User: What is the target, and where does the binder sit on it?

Expert: The target is archaeal translation initiation factor 5A, a small protein that assists the ribosome. The site is a patch of beta strands and adjoining loops, with nonpolar side chains among polar and acidic ones.

User: The binder is a 63-residue minibinder. These are the sequences.

Target: MSTKVVEIKTLKVGKYIVLGGEASKITSLTTSSPGKHGAAKARLEAVGIFDNQKRSIVKPVDTKVDIPIIDKRVGQVLSIQGNNVQLMDMENYDTLDLPMPEELKDQITEGIEVDYIVALGNMKIMRTK

Starting binder: MEEFIRFFLRFFGYRRGDPDQRREIVQLFARLLKLLRENGIPTKEEAREMIKLFMRLMREESQ

Co-folded model of the target and the binder:
């Protein structure tokens, strides 16, 4: 399993966490001062990278959580057929097919490079270069 | 290099209007690049330029 264990207190907005078995990007992280009898609590909100679902937790800041190992890749767009984008990975030259990201469909054309990520057995085009 | 890629495309009978053939030929070219890169040739930057040239020539070989 491609994860690491860290304490919540080491995380920041924009970093990643596994919630509900899904790699998620942290969108909000707030901490409260400890009360007379407890450790500081963190309220963490994140959005699943691949499913776009919001998830949150409230846990002590020293709680151990999983973070995904993120593999950041560059691919070149070779063809587009409907909702399918064929890429060539620019490091290992494998070809792969990924769904057209709705938010980028007006930007993705043959011949451009895109950033895509691999995490927990899933892959997604994240941005155009 | 350009003459080699043109020969490659014509040898396999590439026609731009056939997306299944395009996909197959792209995969063959990608496999060739993978084998070459495993042997350290070309550099990453040269490979990027080769891919750009390959894509351009694929558009031109539709005639």
């Amino acid at each position: 399993m491609s994860t690491k264990v860290v304490e919540i207190k080491t995380l920041k907005v924009g970093k990643y966490i596994v919630l509900g078995g899904e790699a998620s990007k942290i969108t909000s992280l707030t901490t409260s001062s400890p009360g007379k009898h407890g450790a500081a609590k963190a309220r963490l909100e994140a959005v699943g990278i691949f499913d776009n679902q919001k998830r949150s937790i409230v846990k002590p800041v020293d709680t151990k959580v999983d973070i995904p190992i993120i593999d950041k890749r560059v691919g070149q767009v070779l063809s587009i057929q409907g909702n399918n984008v064929q890429l060539m990975d620019m490091e290992n030259y494998d070809t792969l097919d990924l769904p057209m990201p709705e938010e980028l469909k007006d930007q993705i054309t043959e011949g451009i490079e895109v950033d895509y990520i691999v995490a927990l057995g899933n892959m997604k085009i994240m941005r155009t270069k | 290099m350009e003459e080699f890629i043109r020969f490659f495309l014509r040898f396999f009978g590439y026609r731009r209007g056939d997306p299944d053939q395009r996909r197959e030929i792209v995969q063959l070219f990608a496999r060739l690049l993978k084998l070459l890169r495993e042997n350290g040739i070309p550099t990453k930057e040269e490979a990027r330029e080769m891919i750009k040239l390959f894509m351009r020539l694929m558009r031109e070989e539709s005639q």

How do they meet?

Expert: All structures and binding outcomes here are computed, judged from a model's view of the interface rather than measured. Site residues, numbered from 76 up, are the target's; lower numbers are the binder's.

The binder uses helices 2 and 3 to cover the target's Leu78, Met88, Met90 and Tyr93. Its Arg22, Arg23, Lys34, Lys44 and Arg48 form salt bridges with Glu110, Asp97, Asp94, Glu91 and Glu113, respectively. Each variant is compared with the parent, the best design so far.

User: What does Ile51Val in helix 3 do?

Expert: Predicted binding is about the same, so the parent stays. Isoleucine touches the target's Gln76, Met88, Met90 and Tyr93, while valine, one carbon smaller, reaches only Gln76 and Met88. The lost contacts appear to matter little.

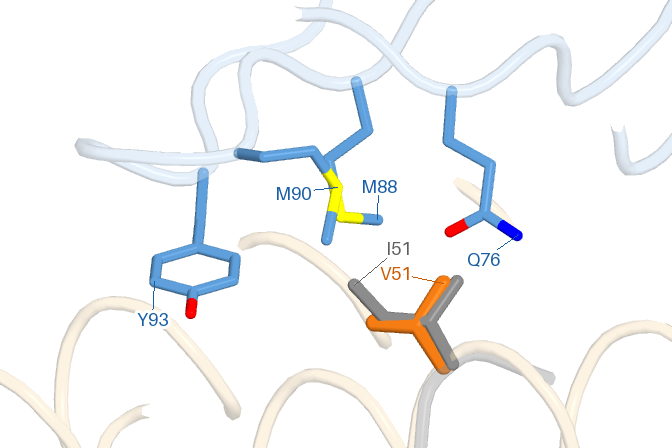
Ile51Val near Gln76, Met88, Met90 and Tyr93, with the old side chain gray, the new one orange and target residues blue. Throughout, dashed lines are the polar contacts of just the one model drawn; the description keeps to bonds found in a majority of the models.

User: And Val26Asn, in helix 2?

Expert: This variant far outperforms the parent in silico and replaces it. Asparagine keeps valine's contact with the target's Leu78 and adds a hydrogen bond to Gln86. The backbone of binder Arg23 also bonds to Gln86, though Arg22 loses its hydrogen bond to the Leu78 backbone. A small amide probably suits this spot because it offers Gln86 a polar partner, which valine cannot.

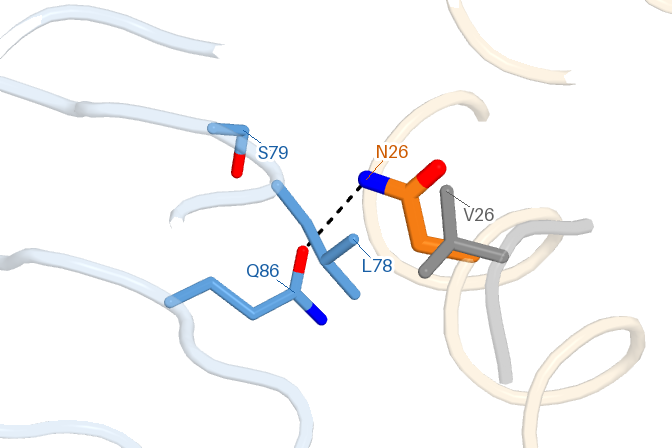
Val26Asn with the target's Leu78, Ser79 and Gln86.

User: How do Arg23Leu and Ala30Thr, both in helix 2, fare together?

Expert: The variant is less likely to bind, by the model, and is dropped. Leucine still lies against the target's Gln81 and Gln86 but gives up arginine's hydrogen bond to Gln81 and salt bridge with Asp97. Threonine keeps alanine's Met88 contact and adds Thr95, while binder Ile51 trades Met90 for Leu78. Lost polar bonds or crowding at position 30 could be responsible.

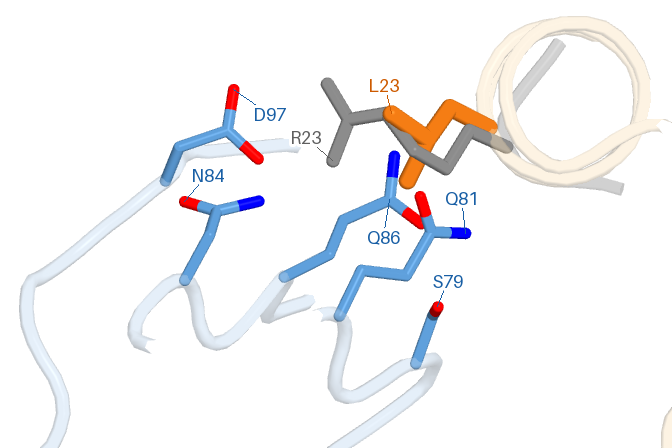
Arg23Leu among the target's Ser79, Gln81, Asn84, Gln86 and Asp97.

User: What about Arg23Gly with Ala30Gln?

Expert: Predicted binding is much weaker, and the model cannot place the binder reliably. Glycine removes the side chain that reaches Gln81 and Asp97 and tends to loosen helices. Glutamine puts a long polar group where alanine meets Met88. Either could do the damage.

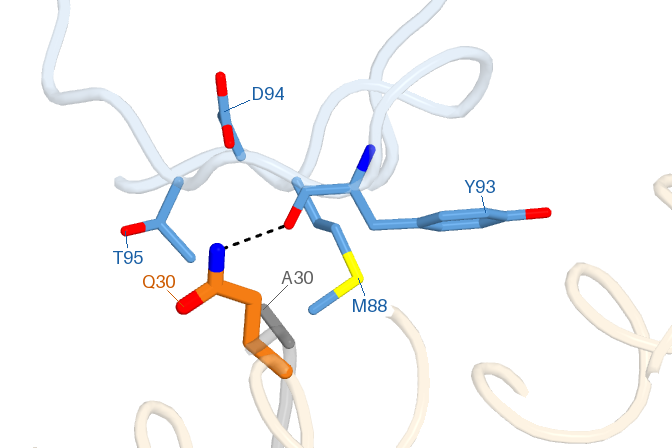
Ala30Gln beside the target's Met88, Tyr93, Asp94 and Thr95.

User: What happens with Arg23Lys alone?

Expert: It ties with the parent in silico and is not adopted. Lysine preserves the Asp97 salt bridge, the backbone bond to Gln86 and the packing against both glutamines. Only the Gln81 hydrogen bond goes, so that bond seems dispensable.

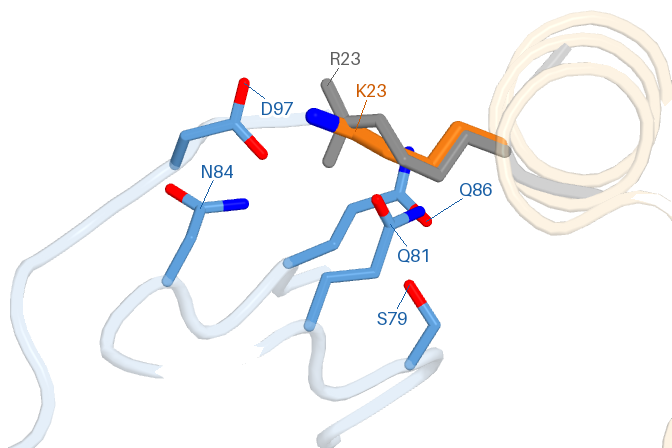
Arg23Lys with the target's Gln81, Asn84, Gln86 and Asp97.

User: And Ala30Leu with Lys34Glu, a turn apart on helix 2?

Expert: By the model, this variant is far less likely to bind. No dependable pose emerges, so any explanation rests on the parent's structure. Leucine may be too bulky for alanine's place against Met88, and glutamate turns the salt bridge with the target's Asp94 into a likely repulsion.

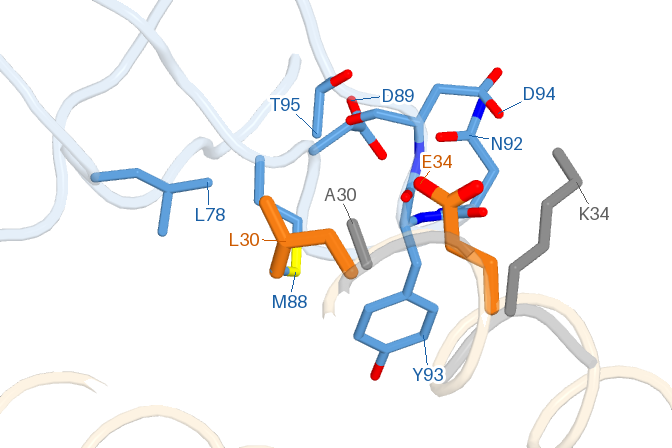
Ala30Leu and Lys34Glu laid onto the parent's pose, near the target's Met88, Tyr93, Asp94 and Thr95.

User: What comes of Asn26Thr plus Ala47Tyr in helix 3?

Expert: The pair underperforms badly in silico, leaving the binder's placement uncertain. Threonine is shorter than asparagine and may miss the hydrogen bond to Gln86. Tyrosine brings a large ring to where alanine rests on the target's Tyr93, so it may collide. Their effects cannot be separated.

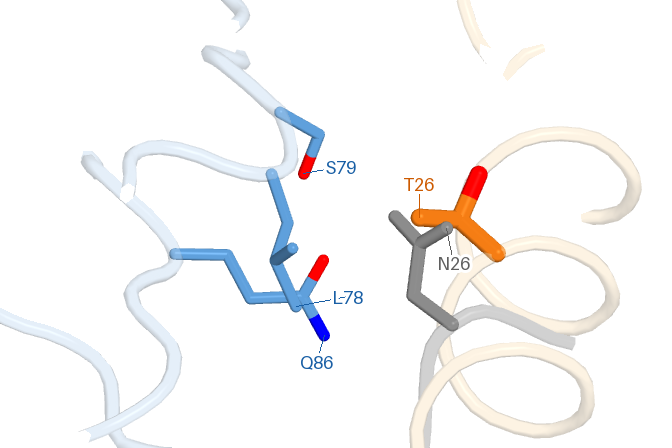
Asn26Thr near the target's Leu78, Ser79 and Gln86.

User: How about Ala30Trp with Lys34Trp?

Expert: Predicted binding falls sharply, and the model settles on no trustworthy arrangement. Tryptophan can bury a lot of surface, but only where it has room. Here it plausibly overfills alanine's space beside Met88, while at position 34 it removes the charge that pairs with Asp94.

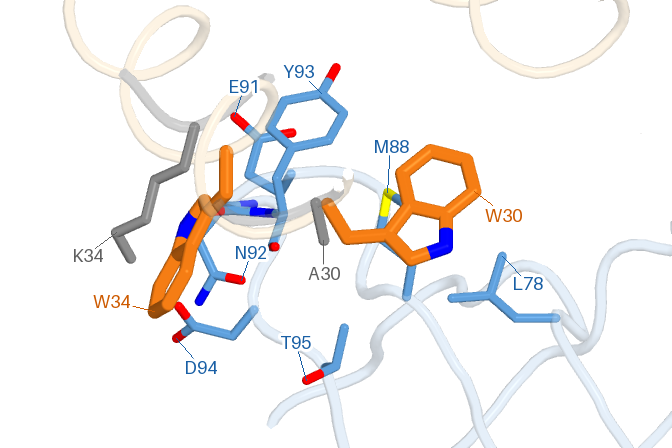
Ala30Trp and Lys34Trp laid onto the parent's pose, near the target's Met88, Asn92, Tyr93 and Asp94.

User: What does Arg23Trp do?

Expert: The variant is about as likely to bind as the parent, by the model, and is not kept. The Asp97 salt bridge and the Gln81 contacts go, but tryptophan packs against Gln86 and Asp97 and hydrogen-bonds to the latter. The backbone bond to Gln86 persists. Position 23 apparently needs no positive charge, perhaps because the ring NH can serve Asp97 instead.

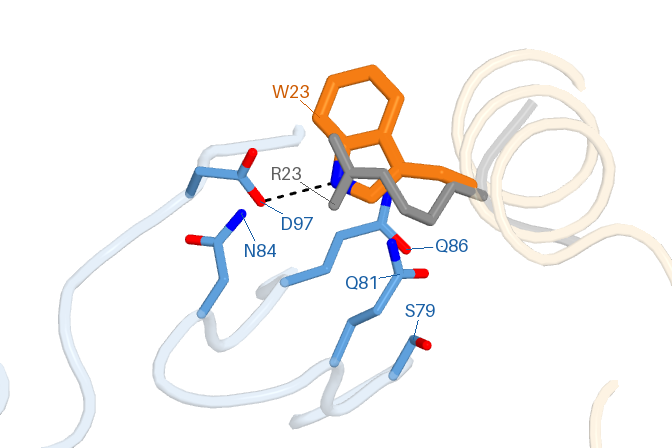
Arg23Trp among the target's Gln81, Asn84, Gln86 and Asp97.

User: And Leu33Phe in helix 2?

Expert: It underperforms the parent in silico. Leucine touches both Met88 and Tyr93 on the target, whereas phenylalanine touches only Tyr93. Binder Ala30 also loses Met88, although Arg48 gains packing against Glu113. The rigid ring may hold this part of the helix away from the methionine.

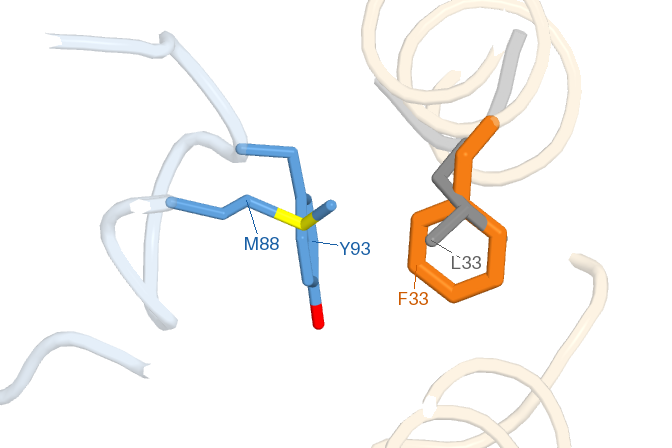
Leu33Phe with the target's Met88 and Tyr93.

User: What about Arg23Phe with Arg48Trp in helix 3?

Expert: Predicted binding is far weaker. Phenylalanine spreads over the target's Ser79, Gln81, Asn84 and Gln86 but offers Asp97 no partner. Tryptophan keeps arginine's Met90 contact and touches Glu113 without a salt bridge. The extra packing seems not to make up for leaving these acids unpaired, though neither substitution can be singled out.

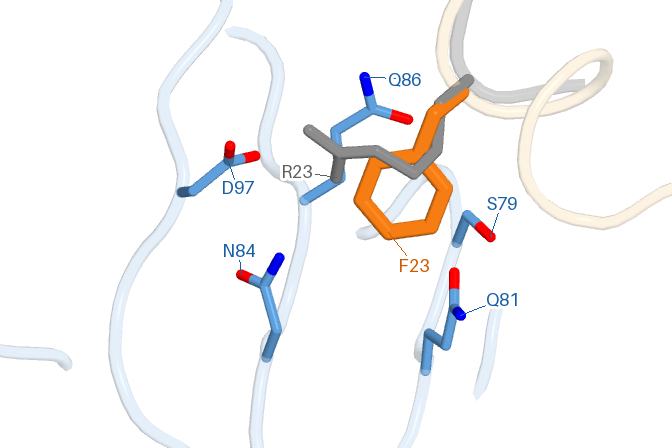
Arg23Phe beside the target's Ser79, Gln81, Asn84, Gln86 and Asp97.

User: How does Ala30Gly fare?

Expert: The model sees little difference, and the parent stays. Alanine rests on Met88, while glycine only grazes Met88 and Tyr93. Binder Leu33 loses Met88, and Arg22 regains its bond to the Leu78 backbone. Since every larger residue tried here belongs to a losing pair, smallness may matter more than alanine's own contact.

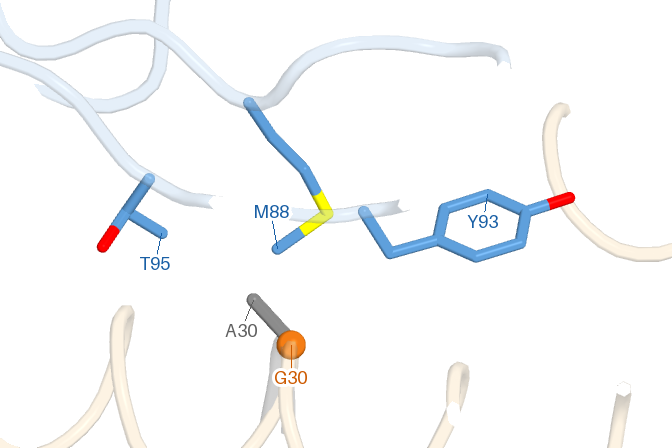
Ala30Gly near the target's Met88, Tyr93 and Thr95.

User: And Pro19Asn in helix 2?

Expert: Predicted binding is essentially unchanged, so it is not carried forward. Proline leans on the target's Gln81, and asparagine scarcely reaches it. That peripheral contact seems to contribute little.

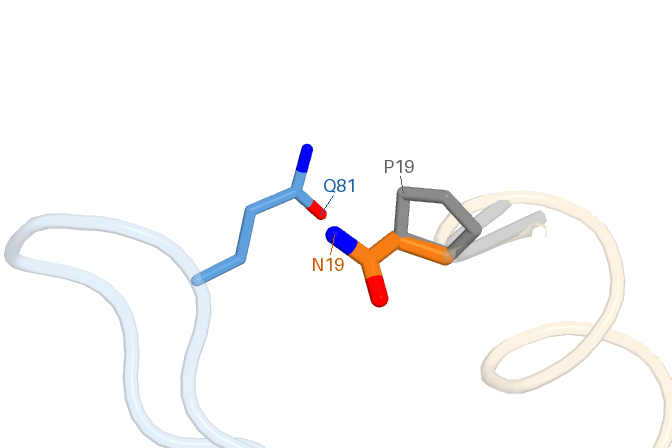
Pro19Asn beside the target's Gln81.

User: What happens with Leu33Asp and Arg37Leu, both in helix 2?

Expert: This variant is much less likely to bind, by the model, which finds no convincing pose. In the parent, Leu33 covers the target's Met88 and Tyr93, and Arg37 lies against Tyr93. Aspartate would put a charge on that nonpolar patch, while leucine removes a long, positive side chain near an acidic surface. Both are plausible costs.

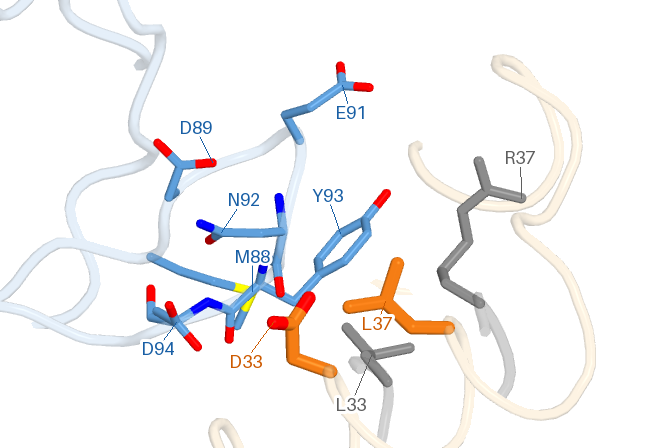
Leu33Asp and Arg37Leu laid onto the parent's pose, near the target's Met88, Glu91, Tyr93 and Asp94.

User: What does Ser62Pro, in the binder's tail, do?

Expert: Predicted binding is stronger, and this becomes the parent, carrying Asn26 and Pro62. Neither serine nor proline has a lasting contact with the target. Elsewhere, binder Ile51 gains Tyr93 and Leu33 loses Met88. Proline may stiffen the tail, but the contacts do not explain the gain.

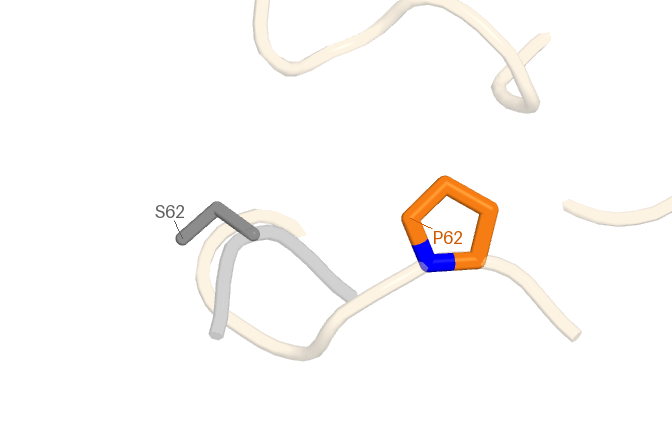
Ser62Pro with the old binder laid onto the new pose and no target residue close enough to draw.

User: How about Lys34His?

Expert: In silico, it underperforms the new parent and is discarded. Lysine's salt bridge with the target's Asp94 gives way to a hydrogen bond from histidine to the Asn92 backbone, and binder Leu33 regains Met88. Histidine is shorter and mostly uncharged, so the lost charge pair is the likely cost. That fits the earlier glutamate and tryptophan variants too.

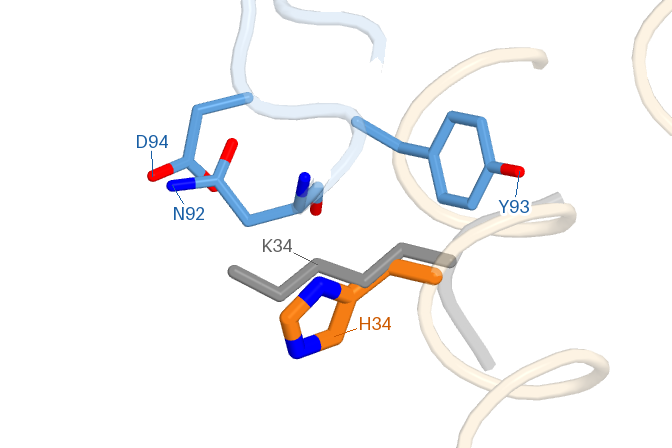
Lys34His with the target's Asn92, Tyr93 and Asp94.

User: And Gln27Lys in helix 2 with Pro42Ile in a loop?

Expert: Together they make the design more likely to bind, by the model, and both enter the parent. Lysine touches the target's Thr95 as glutamine does, and position 42 makes no consistent contact either way. Binder Arg22 recovers its Leu78 backbone bond and Leu33 its Met88 contact, while Ile51 loses Tyr93. Added positive charge may suit this acidic site, or the loop may settle differently; neither substitution can take the credit alone.

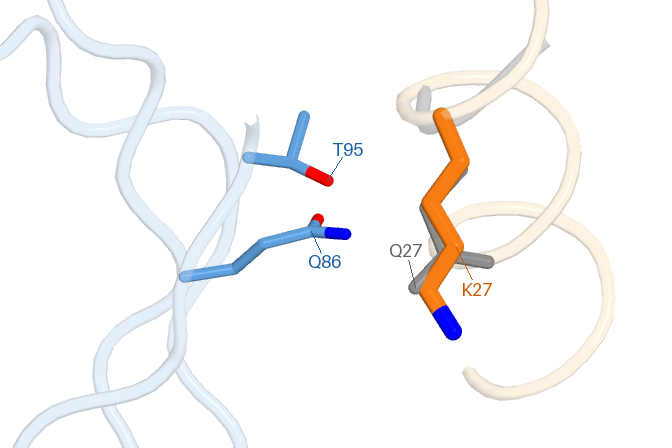
Gln27Lys near the target's Gln86 and Thr95.

User: What about Arg23Lys with Met55Leu in helix 3?

Expert: The variant performs on a par with the parent in silico, so neither substitution is kept. Lysine retains the Gln86 and Asp97 interactions, adding contact with Gln81 and a hydrogen bond to Asn84. Leucine keeps methionine's contact with Leu78 but not with Glu110. Both substitutions are conservative and appear tolerated.

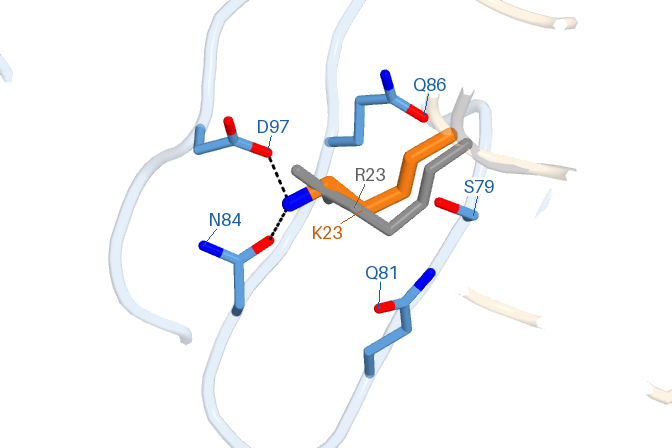
Arg23Lys among the target's Ser79, Gln81, Asn84, Gln86 and Asp97.

User: What comes of Leu33Ile with Lys34Glu?

Expert: Predicted binding is much weaker. Neither position holds a stable contact, so Leu33's packing against Met88 and Tyr93 disappears, along with Lys34's Tyr93 contact and Asp94 salt bridge. Charge repulsion is a reasonable suspect, since the other Lys34Glu variant also fares poorly, but isoleucine's branching near the backbone may contribute.

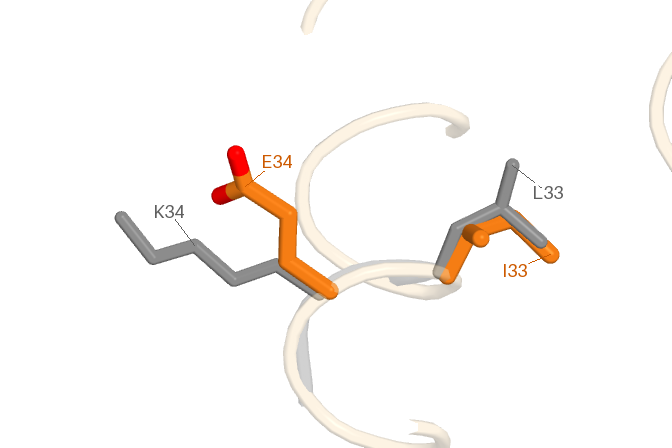
Lys34Glu and Leu33Ile with the old binder laid onto the new pose and no target residue close enough to draw.

User: Which design is best overall?

Expert: The one carrying Val26Asn, Gln27Lys, Pro42Ile and Ser62Pro. Its predicted binding is far stronger than the starting design's, and the model is confident in its interface.

Final binder: MEEFIRFFLRFFGYRRGDPDQRREINKLFARLLKLLRENGIITKEEAREMIKLFMRLMREEPQ

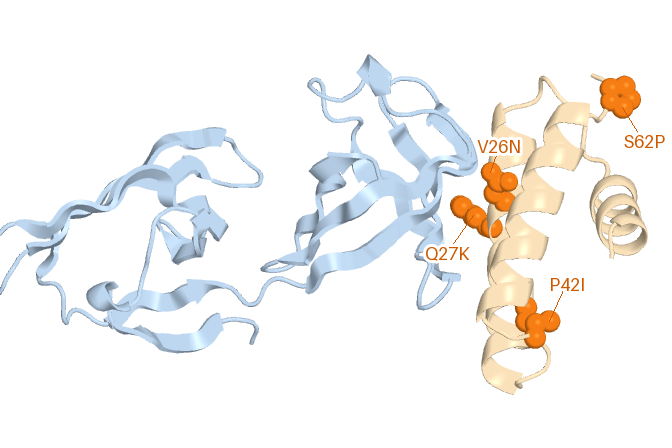
The whole final complex, with the target pale blue, the binder pale orange and side chains that differ from the start as orange spheres.

User: What does this target want from a binder?

Expert: The predictions favor a close fit over the target's Leu78, Met88, Met90 and Tyr93, with polar partners around it. The clearest gain comes from asparagine at binder position 26, touching Leu78 and bonding to Gln86. Leucine is preferred at 33, alanine or glycine at 30, and isoleucine or valine at 51. Ala47 and Arg37 lie against Tyr93, though each is changed only alongside another substitution.

Around the rim, the predictions favor Lys34 facing Asp94, and a hydrogen bond donor at 23 for Asp97, whether arginine, lysine or tryptophan. The best design also keeps Arg22, Lys44 and Arg48 paired with Glu110, Glu91 and Glu113, although none is tested alone. Lys27, Ile42 and Pro62 accompany gains whose cause is uncertain.

The predictions argue against an aromatic ring at 33 and against giving up the positive charge at 34. On the less direct evidence of paired substitutions, they also discourage bulk at 30 or 47, acids at 33 or 34, and side chains that leave the target's acids unpaired.